# Designing a nanobody against an Aminicenantes transcriptional repressor

The target is a transcriptional repressor from unclassified Candidatus Aminicenantes.

Target sequence: MPKEVILNLLSRTSKHMSAKEIHATLYRMHPRIGLTTISRTLDLLYRMGLIYKLDIVDGHTRYEFRSGEKKEHHHLICPEC

Starting nanobody, numbered sequentially along the chain: QVQLQESGGGLVQAGGSLRLSCTYSGQISSSMVVGWFRQAPGKERETVATIPLRDGKAQYADAVKGRFTISRDNAKDTVYLEMNSLKPEDTAVYYCASVDLRDDHDGYTNWGQGTQVTVSS

Modelled complex:
Amino acid sequence: MPKEVILNLLSRTSKHMSAKEIHATLYRMHPRIGLTTISRTLDLLYRMGLIYKLDIVDGHTRYEFRSGEKKEHHHLICPEC
Amino acid sequence: QVQLQESGGGLVQAGGSLRLSCTYSGQISSSMVVGWFRQAPGKERETVATIPLRDGKAQYADAVKGRFTISRDNAKDTVYLEMNSLKPEDTAVYYCASVDLRDDHDGYTNWGQGTQVTVSS
């Protein structure tokens, strides 16, 4: 359950998010998922190859979902339009 | 239970291409993810690429990004790994594995037997 909830959140945003930001975002719908669980789940998802980890120099670890494909059509669908 | 079987491995020259197939069967869920992994002799197994079977997009290891493509064909219950611009360092046993994201397990729970890929100079 936490794996799917967190992955779905990350897949719907282009922002890279910290564990604290994810916790705050999920709090309304999933108040029982604590920050420790989120941090452990993010590390697990990273080790499973499902998300990317960004090492910020100031000690803030951030995570993101990266698409391997383009998210929009080339040339706004039609180069002549 | 989910069963996985890899095929398509073989010997290929550097710069060449190869397509691996992972056919799955059993109790398929909407939250299932399939991944490709590889292990060279004396090295730890590493992630190559992953793809959710229903909703979501593929993810790739940095070492293969731009050269490998993971895809799914749900009508054939198969996940593919298209490998292009192959290098000798891609030589490994390649495994497919799956996990249901709703399970409490830490990591991938079902593994195929592996298929050897050898890239020669």
């Amino acid at each position: 359950m936490p794996k799917e909830v967190i992955l779905n959140l990350l897949s719907r945003t282009s922002k890279h998010m910290s564990a604290k930001e994810i916790h705050a975002t999920l709090y309304r719908m999933h108040p029982r998922i604590g920050l420790t669980t989120i941090s452990r789940t993010l590390d697990l998802l990273y080790r499973m190859g499902l998300i990317y980890k960004l090492d910020i120099v100031d000690g803030h670890t951030r995570y993101e979902f990266r698409s391997g494909e383009k998210k929009e059509h080339h040339h706004l669908i039609c180069p002549e339009c | 239970q989910v069963q996985l079987q890899e095929s398509g491995g073989g010997l290929v020259q550097a710069g060449g291409s190869l397509r691996l197939s992972c056919t799955y069967s059993g109790q398929i869920s909407s939250s299932m993810v399939v991944g490709w992994f590889r292990q060279a002799p004396g090295k730890e197994r590493e992630t190559v690429a992953t793809i959710p079977l229903r909703d979501g997009k593929a993810q790739y290891a940095d070492a293969v990004k731009g050269r490998f493509t993971i895809s799914r064909d749900n009508a054939k219950d198969t996940v593919y790994l298209e490998m292009n611009s192959l290098k000798p360092e891609d030589t490994a046993v390649y495994y497919c594995a799956s996990v249901d994201l709703r399970d409490d397990h830490d990591g991938y729970t079902n593994w195929g037997q592996g298929t050897q890929v050898t890239v020669s100079s």

Every structure described here, and every gain, loss or tie in binding, is a computational estimate rather than a measurement.

## The CDR loops and the target's helices

Trial 1 makes three changes to the binder: S31G, L101N and D106S. S31 hydrogen-bonds to target E4, L101 rests against target K3 and E4, and D106 lies on target L44. The mutant should bind far less avidly than the parent sequence, meaning the best design so far. It has no reliable modelled placement, so I can only suspect that the lost hydroxyl or leucine matters.

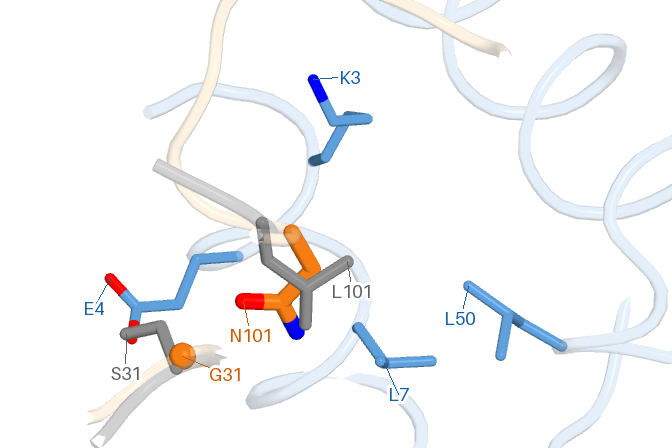
L101N and S31G overlaid on the parent pose, with old side chains gray, new ones orange and target K3, E4, L7 and L50 blue. Dashes in these pictures mark polar contacts in a single prediction; a bond that most other predictions lack is treated as absent in the text.

Trial 2 combines V33I, V99L, L101N and D104I. Besides the L101 contacts, V99 sits on target M48, while V33 and D104 graze target L50 and K3, respectively. This binder is predicted to bind much more weakly than the parent sequence. Its pose is again uncertain. L101N is the common thread, though neither trial isolates it.

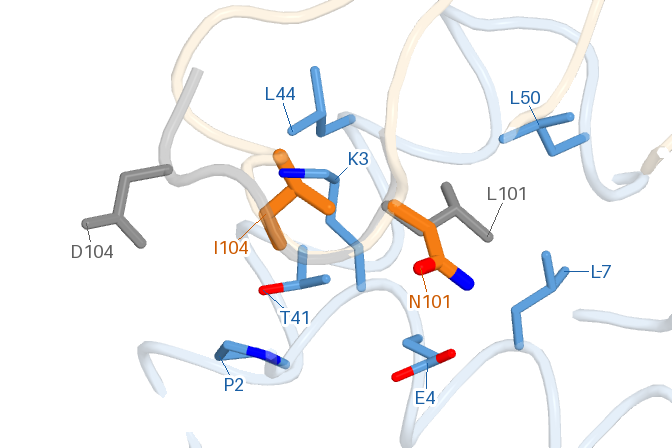
L101N and D104I overlaid on the parent pose, near target K3, E4, L7 and L44.

Trial 3 brings K57F, Q59M, L101E and D106I. K57 lies against target F65 and S67, and Q59 nestles among target L50, Y52, F65 and R66, hydrogen-bonding to the R66 backbone. L101 and D106 meet the helices. With these changes, the complex is expected to form far less readily. No dependable pose emerges. Methionine lacks glutamine's amide, and a glutamate beside target E4 could be repelled.

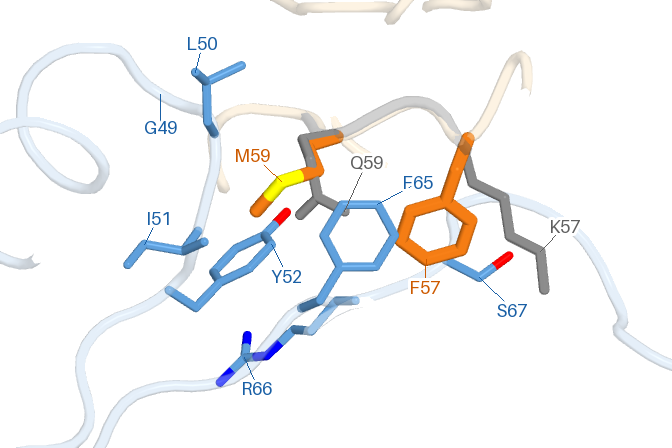
Q59M and K57F overlaid on the parent pose, near target L50, Y52, F65, R66 and S67.

Trial 4 tries D55T, K57G and G107A. D55 has no steady partner, K57 covers target F65 and S67, and G107 skims target L44 and M48. I'd call the set about neutral for predicted binding, and it is not kept. G57 only brushes target F65, A107 brushes target M48, and Q59 loses its packing on target Y52. Perhaps in compensation, V33 settles on target L50 and binder R54 forms a salt bridge with target E4.

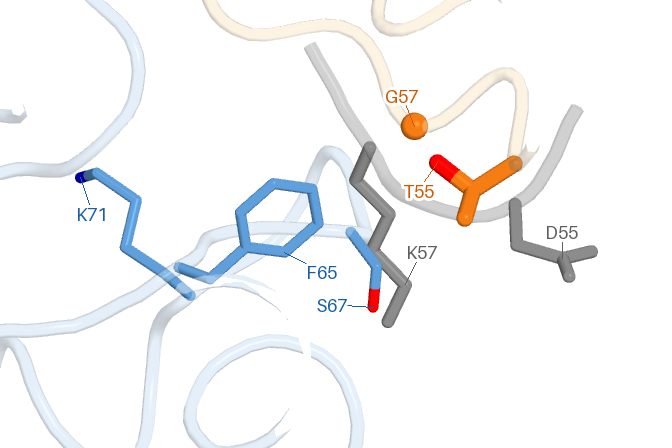
K57G and D55T, with target F65, S67 and K71.

Trial 5 makes L101K alone, replacing the leucine against target K3 and E4. For binding to the target, L101K is predicted to be strongly detrimental. Lysine might have paired with E4, but the model finds no convincing pose. I infer that this spot prefers a compact, nonpolar side chain lying along the aliphatic stems of those charged residues.

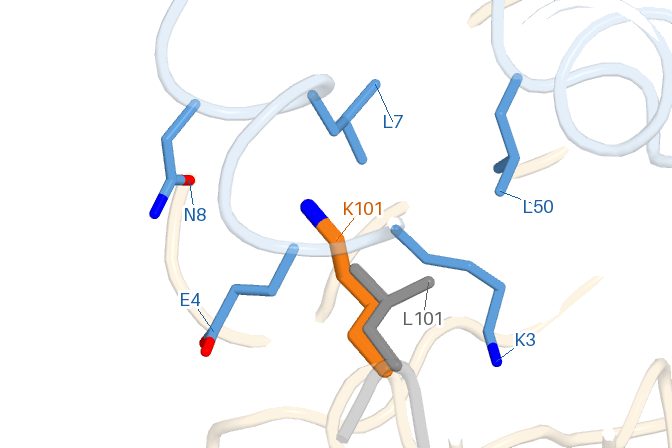
L101K overlaid on the parent pose, near target K3, E4, L7, N8 and L50.

Trial 6 joins L101K to D103K, D106F and G107Y. L101 and the D103 backbone both engage target K3, while D106 and G107 face the target's L44 helix. Relative to the parent sequence, computed affinity is sharply lowered. The pose is unresolved, and since L101K alone suffices for such a drop, we learn little about its companions.

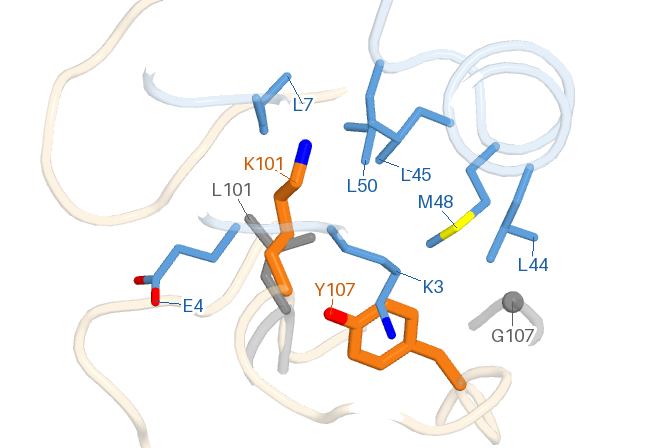
L101K and G107Y overlaid on the parent pose, near target K3, E4, L44 and M48.

Trial 7 is G107S, at the glycine that lightly touches target L44 and M48. The mutant should bind less avidly than the parent sequence. Its placement is too uncertain to supply a reason. Alanine here is tolerated in trial 4, alongside other changes, so I suspect that a hydroxyl suits these greasy neighbours poorly.

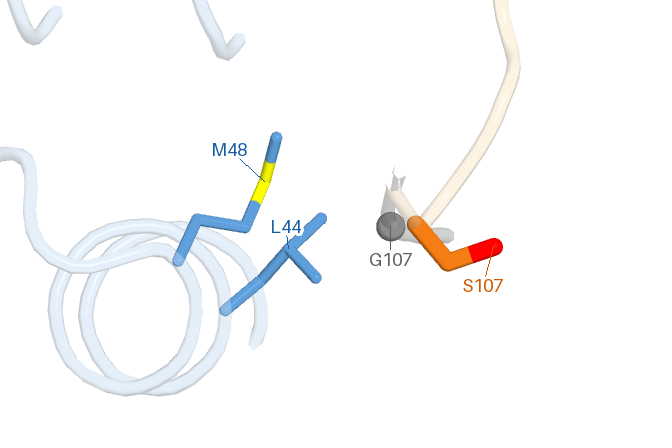
G107S, with target L44 and M48.

Trial 8 combines L101Y, D103N and Y108W. L101 and D103 meet target K3, and Y108 lies on target M48 and hydrogen-bonds to its backbone. This binder is predicted to bind far more weakly than the parent sequence. There is no trustworthy pose to inspect. Tyrosine may be too bulky at 101, but the changes cannot be separated.

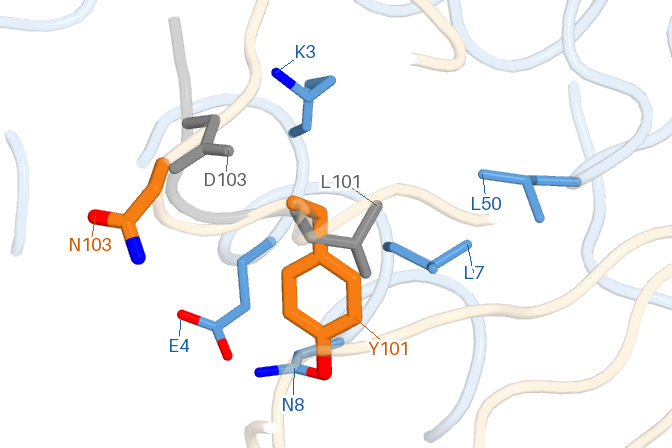
L101Y and D103N overlaid on the parent pose, near target K3, E4, L7, N8 and L50.

## Around target F65 and the N-terminal helix

Trial 9 makes A58P in CDR2, where the alanine grazes target R66, S67 and G68. With this change, the complex is expected to form more readily, and the variant becomes the parent sequence. The proline itself only brushes target R66, while V33 gains packing on target L50 and R54 a salt bridge to target E4. Both also appear in the neutral trial 4, so they may not be the whole explanation. Proline restricts the backbone and could hold the loop in a useful shape.

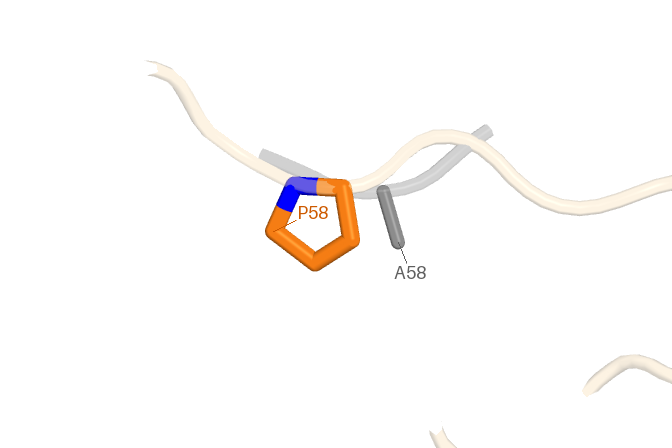
A58P, with no target residue close enough to be drawn.

Trial 10 tries L101D, D104E and H105A. L101 lies on target K3 and E4, D104 is peripheral, and the H105 backbone hydrogen-bonds to target K3. I'd call the set a heavy loser for predicted binding. The binder cannot be placed with confidence, as with every replacement of L101 so far. A carboxylate near target E4 is a plausible liability.

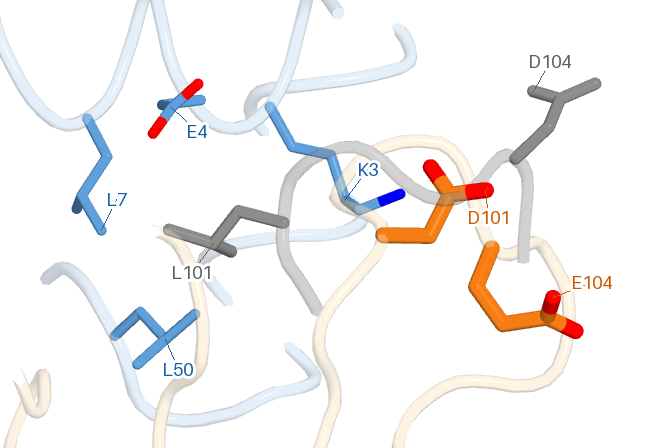
L101D and D104E overlaid on the parent pose, near target K3, E4, L7 and L50.

Trial 11 introduces D55S, K57I and D106L. D55 has no stable contact, K57 rests on target F65, and D106 on target L44. For binding, the combination is predicted to be beneficial, and all three changes are carried forward. S55 grazes target F65, I57 covers target F65 and S67, and L106 reaches target M1 as well as L44. Binder D104 also gains a hydrogen bond to the M1 backbone. Replacing charges with hydrocarbon against nonpolar partners probably helps, though no single change can claim the credit.

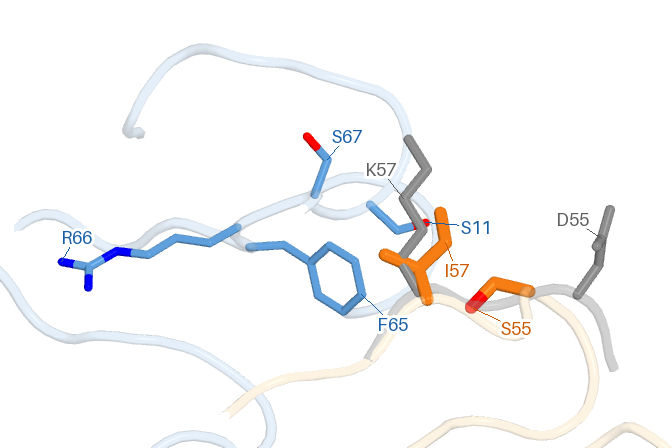
K57I and D55S, with target S11, F65, R66 and S67.

For trial 12, consider P52F, at a binder proline that packs against target F65. Relative to the parent sequence, modelled affinity is lowered. The phenylalanine leaves F65 and only skims target E4, L7 and N8, although Q59 gains a hydrogen bond to target Y52. In this setting, the larger ring apparently finds no snug seat.

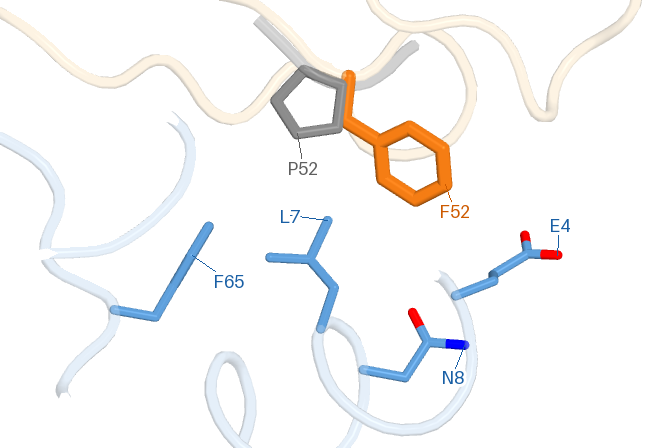
P52F, with target E4, L7, N8 and F65.

Trial 13 makes I57R, Q59N and R102N. I57 covers target F65 and S67, Q59 packs among target L50, F65 and R66 while bonding to the R66 backbone, and R102 grazes target E4. The mutant should bind less avidly than the parent sequence. R57 stays on target F65 and bonds to the target S11 backbone, and N102 still grazes E4. N59 bonds to the backbone of target L50 and F65 but gives up glutamine's packing, which the new hydrogen bonds may not repay.

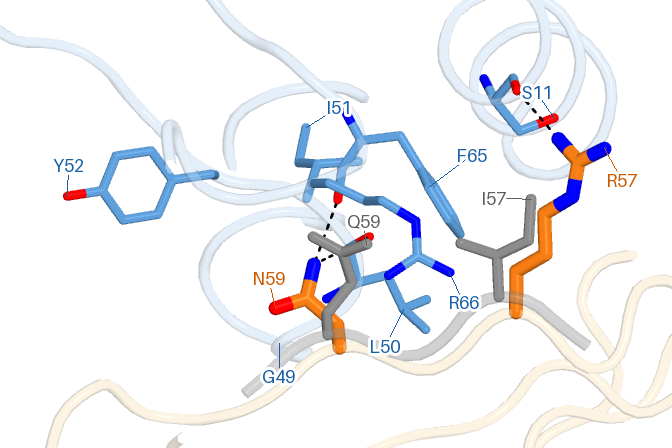
Q59N and I57R, with target S11, L50, Y52, F65 and R66.

## The M48–L50 patch and the target's C-terminal loop

Trial 14 combines P52F, L53I, H105S and Y108W. P52 sits on target F65, L53 has no steady partner, the H105 backbone bonds to target K3, and Y108 holds target M48. This binder is predicted to bind more strongly than the parent sequence, and takes its place.

The pose shifts. F52 now packs against target L7 and F65, and W108 keeps the M48 interactions while extending to target L50. S105 preserves the backbone bond, and I53 remains out of contact. Binder P58 settles on target G68 and E69, with a backbone hydrogen bond to G68. Meanwhile V33 leaves target L50, binder T50 loses its bond to target G49, and R54 its salt bridge to target E4. Since P52F alone is unfavourable, I infer that its companions allow a pose that accommodates the ring.

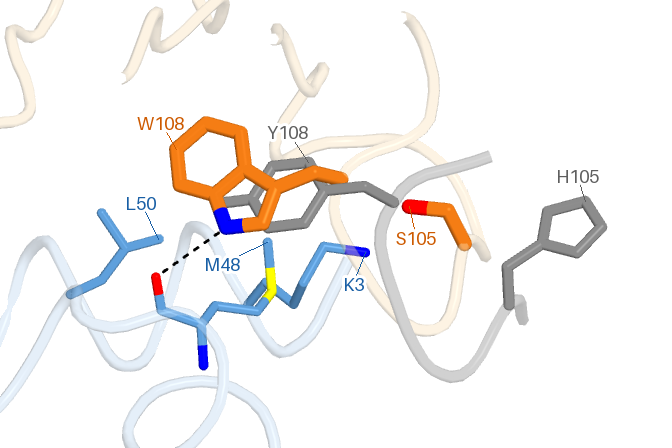
Y108W and H105S, with target K3, M48 and L50.

Trial 15 tries S55W, G56Y and P58N. S55 brushes target L76 and I77, G56 brushes target E69, and P58 lies on target G68 and E69. With these changes, the complex is expected to form far less readily. W55 packs against target I77 and Y56 grazes target H75, while N58 keeps the backbone bond but loses proline's packing. Replacing glycine and proline together may also upset the shape of CDR2.

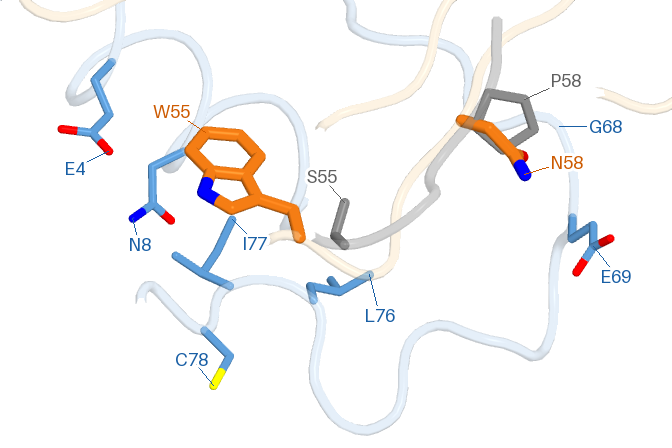
P58N and S55W, with target G68, E69, L76 and I77.

Trial 16 brings T50Q, F52T and D100N. T50 rests on target L50, F52 on target L7 and F65, and D100 just reaches target K3. I'd call this roughly neutral for predicted binding, and the parent sequence stays. T52 loses contact, and the backbone of binder Y60 releases target Y52. However, Q50 bonds to the target G49 backbone, R54 and the L101 backbone gain polar contacts with target E4, and L106 regains target M1. The gains and losses seem to cancel.

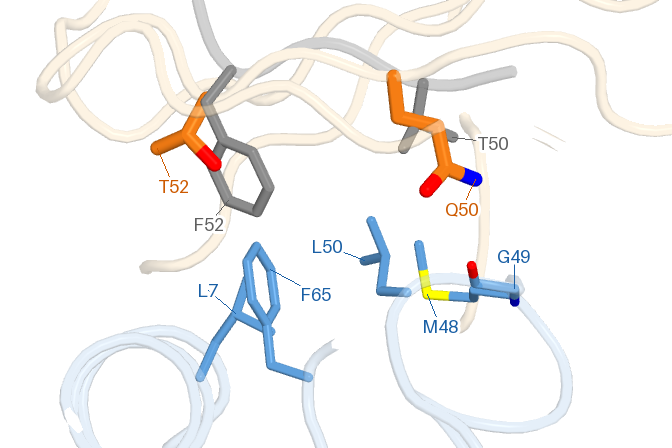
T50Q and F52T, with target L7, M48, G49, L50 and F65.

## The rim near target P79 and M1

Trial 17 makes R54D, I57K and L106D. R54 lies on target P79, I57 on target F65, and L106 lightly touches target L44. For binding, the set is predicted to be detrimental. D54 loses contact, K57 keeps F65 and bonds to the target S11 backbone, and D106 still skims L44. Elsewhere, P58 loses its packing and D103 a salt bridge to target K3. The result fits trial 11's apparent preference for nonpolar residues at 57 and 106, though R54D could also be responsible.

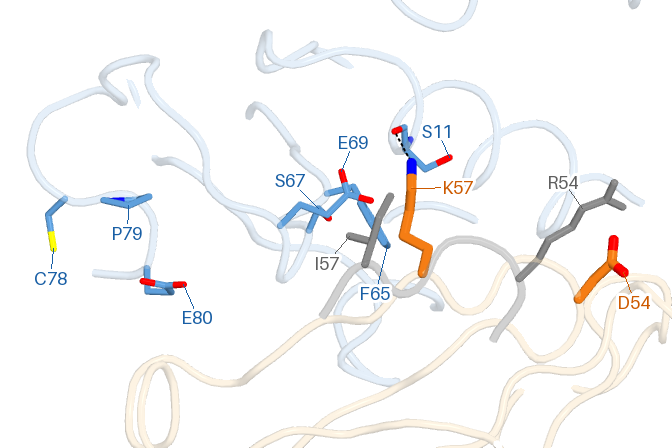
I57K and R54D, with target S11, F65, S67, E69 and P79.

For trial 18, consider D104F, at an aspartate that grazes target K3. Relative to the parent sequence, predicted affinity is lowered. F104 packs against target M1, I57 gains target H74 and Q59 gains packing on target R66, but P58 and Y60 both lose their packing on target G68. The new CDR3 contact may come at the price of a poorer fit across the interface.

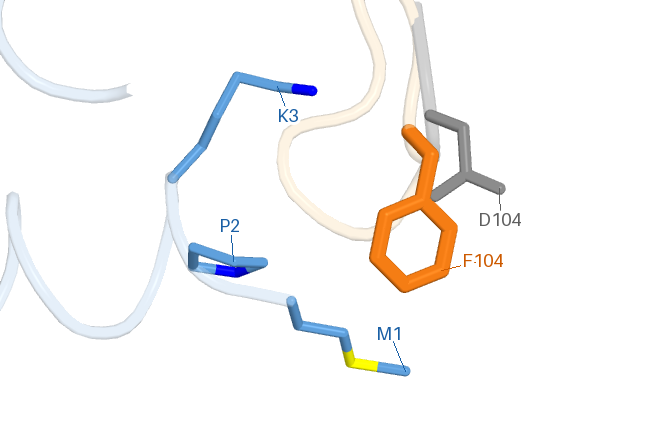
D104F, with target M1, P2 and K3.

## The whole interface

The best design overall comes from trial 14 and carries P52F, L53I, D55S, K57I, A58P, H105S, D106L and Y108W. It is predicted to bind far better than the starting nanobody, with a confidently modelled interface.

Final sequence: QVQLQESGGGLVQAGGSLRLSCTYSGQISSSMVVGWFRQAPGKERETVATIFIRSGIPQYADAVKGRFTISRDNAKDTVYLEMNSLKPEDTAVYYCASVDLRDDSLGWTNWGQGTQVTVSS

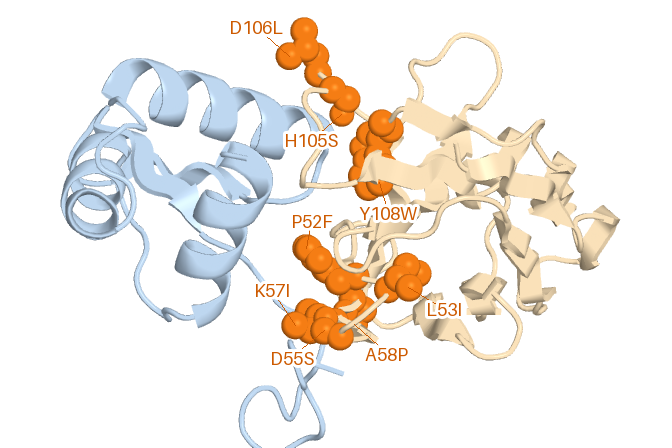
The final complex, with the target pale blue, the binder pale orange and side chains that differ from the start as orange spheres.

At the target's N-terminal helix, the predictions favour leucine at binder position 101, against target K3, E4 and L7. Every variant that replaces it fares far worse, although only lysine is tested alone. Polar contacts surround it: binder S31 and R102 engage target E4, while D103 and the backbone at 105 hold target K3. At target M48 and L50, the favoured design offers V99, T50 and an aromatic at 108 that can also donate a hydrogen bond, with glycine retained at 107.

In CDR2, the predictions favour proline at 58, glutamine at 59 to reach the target's backbone, and a nonpolar residue such as isoleucine at 57 against target F65. Phenylalanine at 52 fits only in the right company, and leucine at 106 belongs to a favourable combination. They argue against charged or polar residues at 101, serine at 107, phenylalanine at 104, and restoring charges at 57 and 106 together with R54D. Extra hydrophobic bulk is favoured only where the rest of the interface can accommodate it.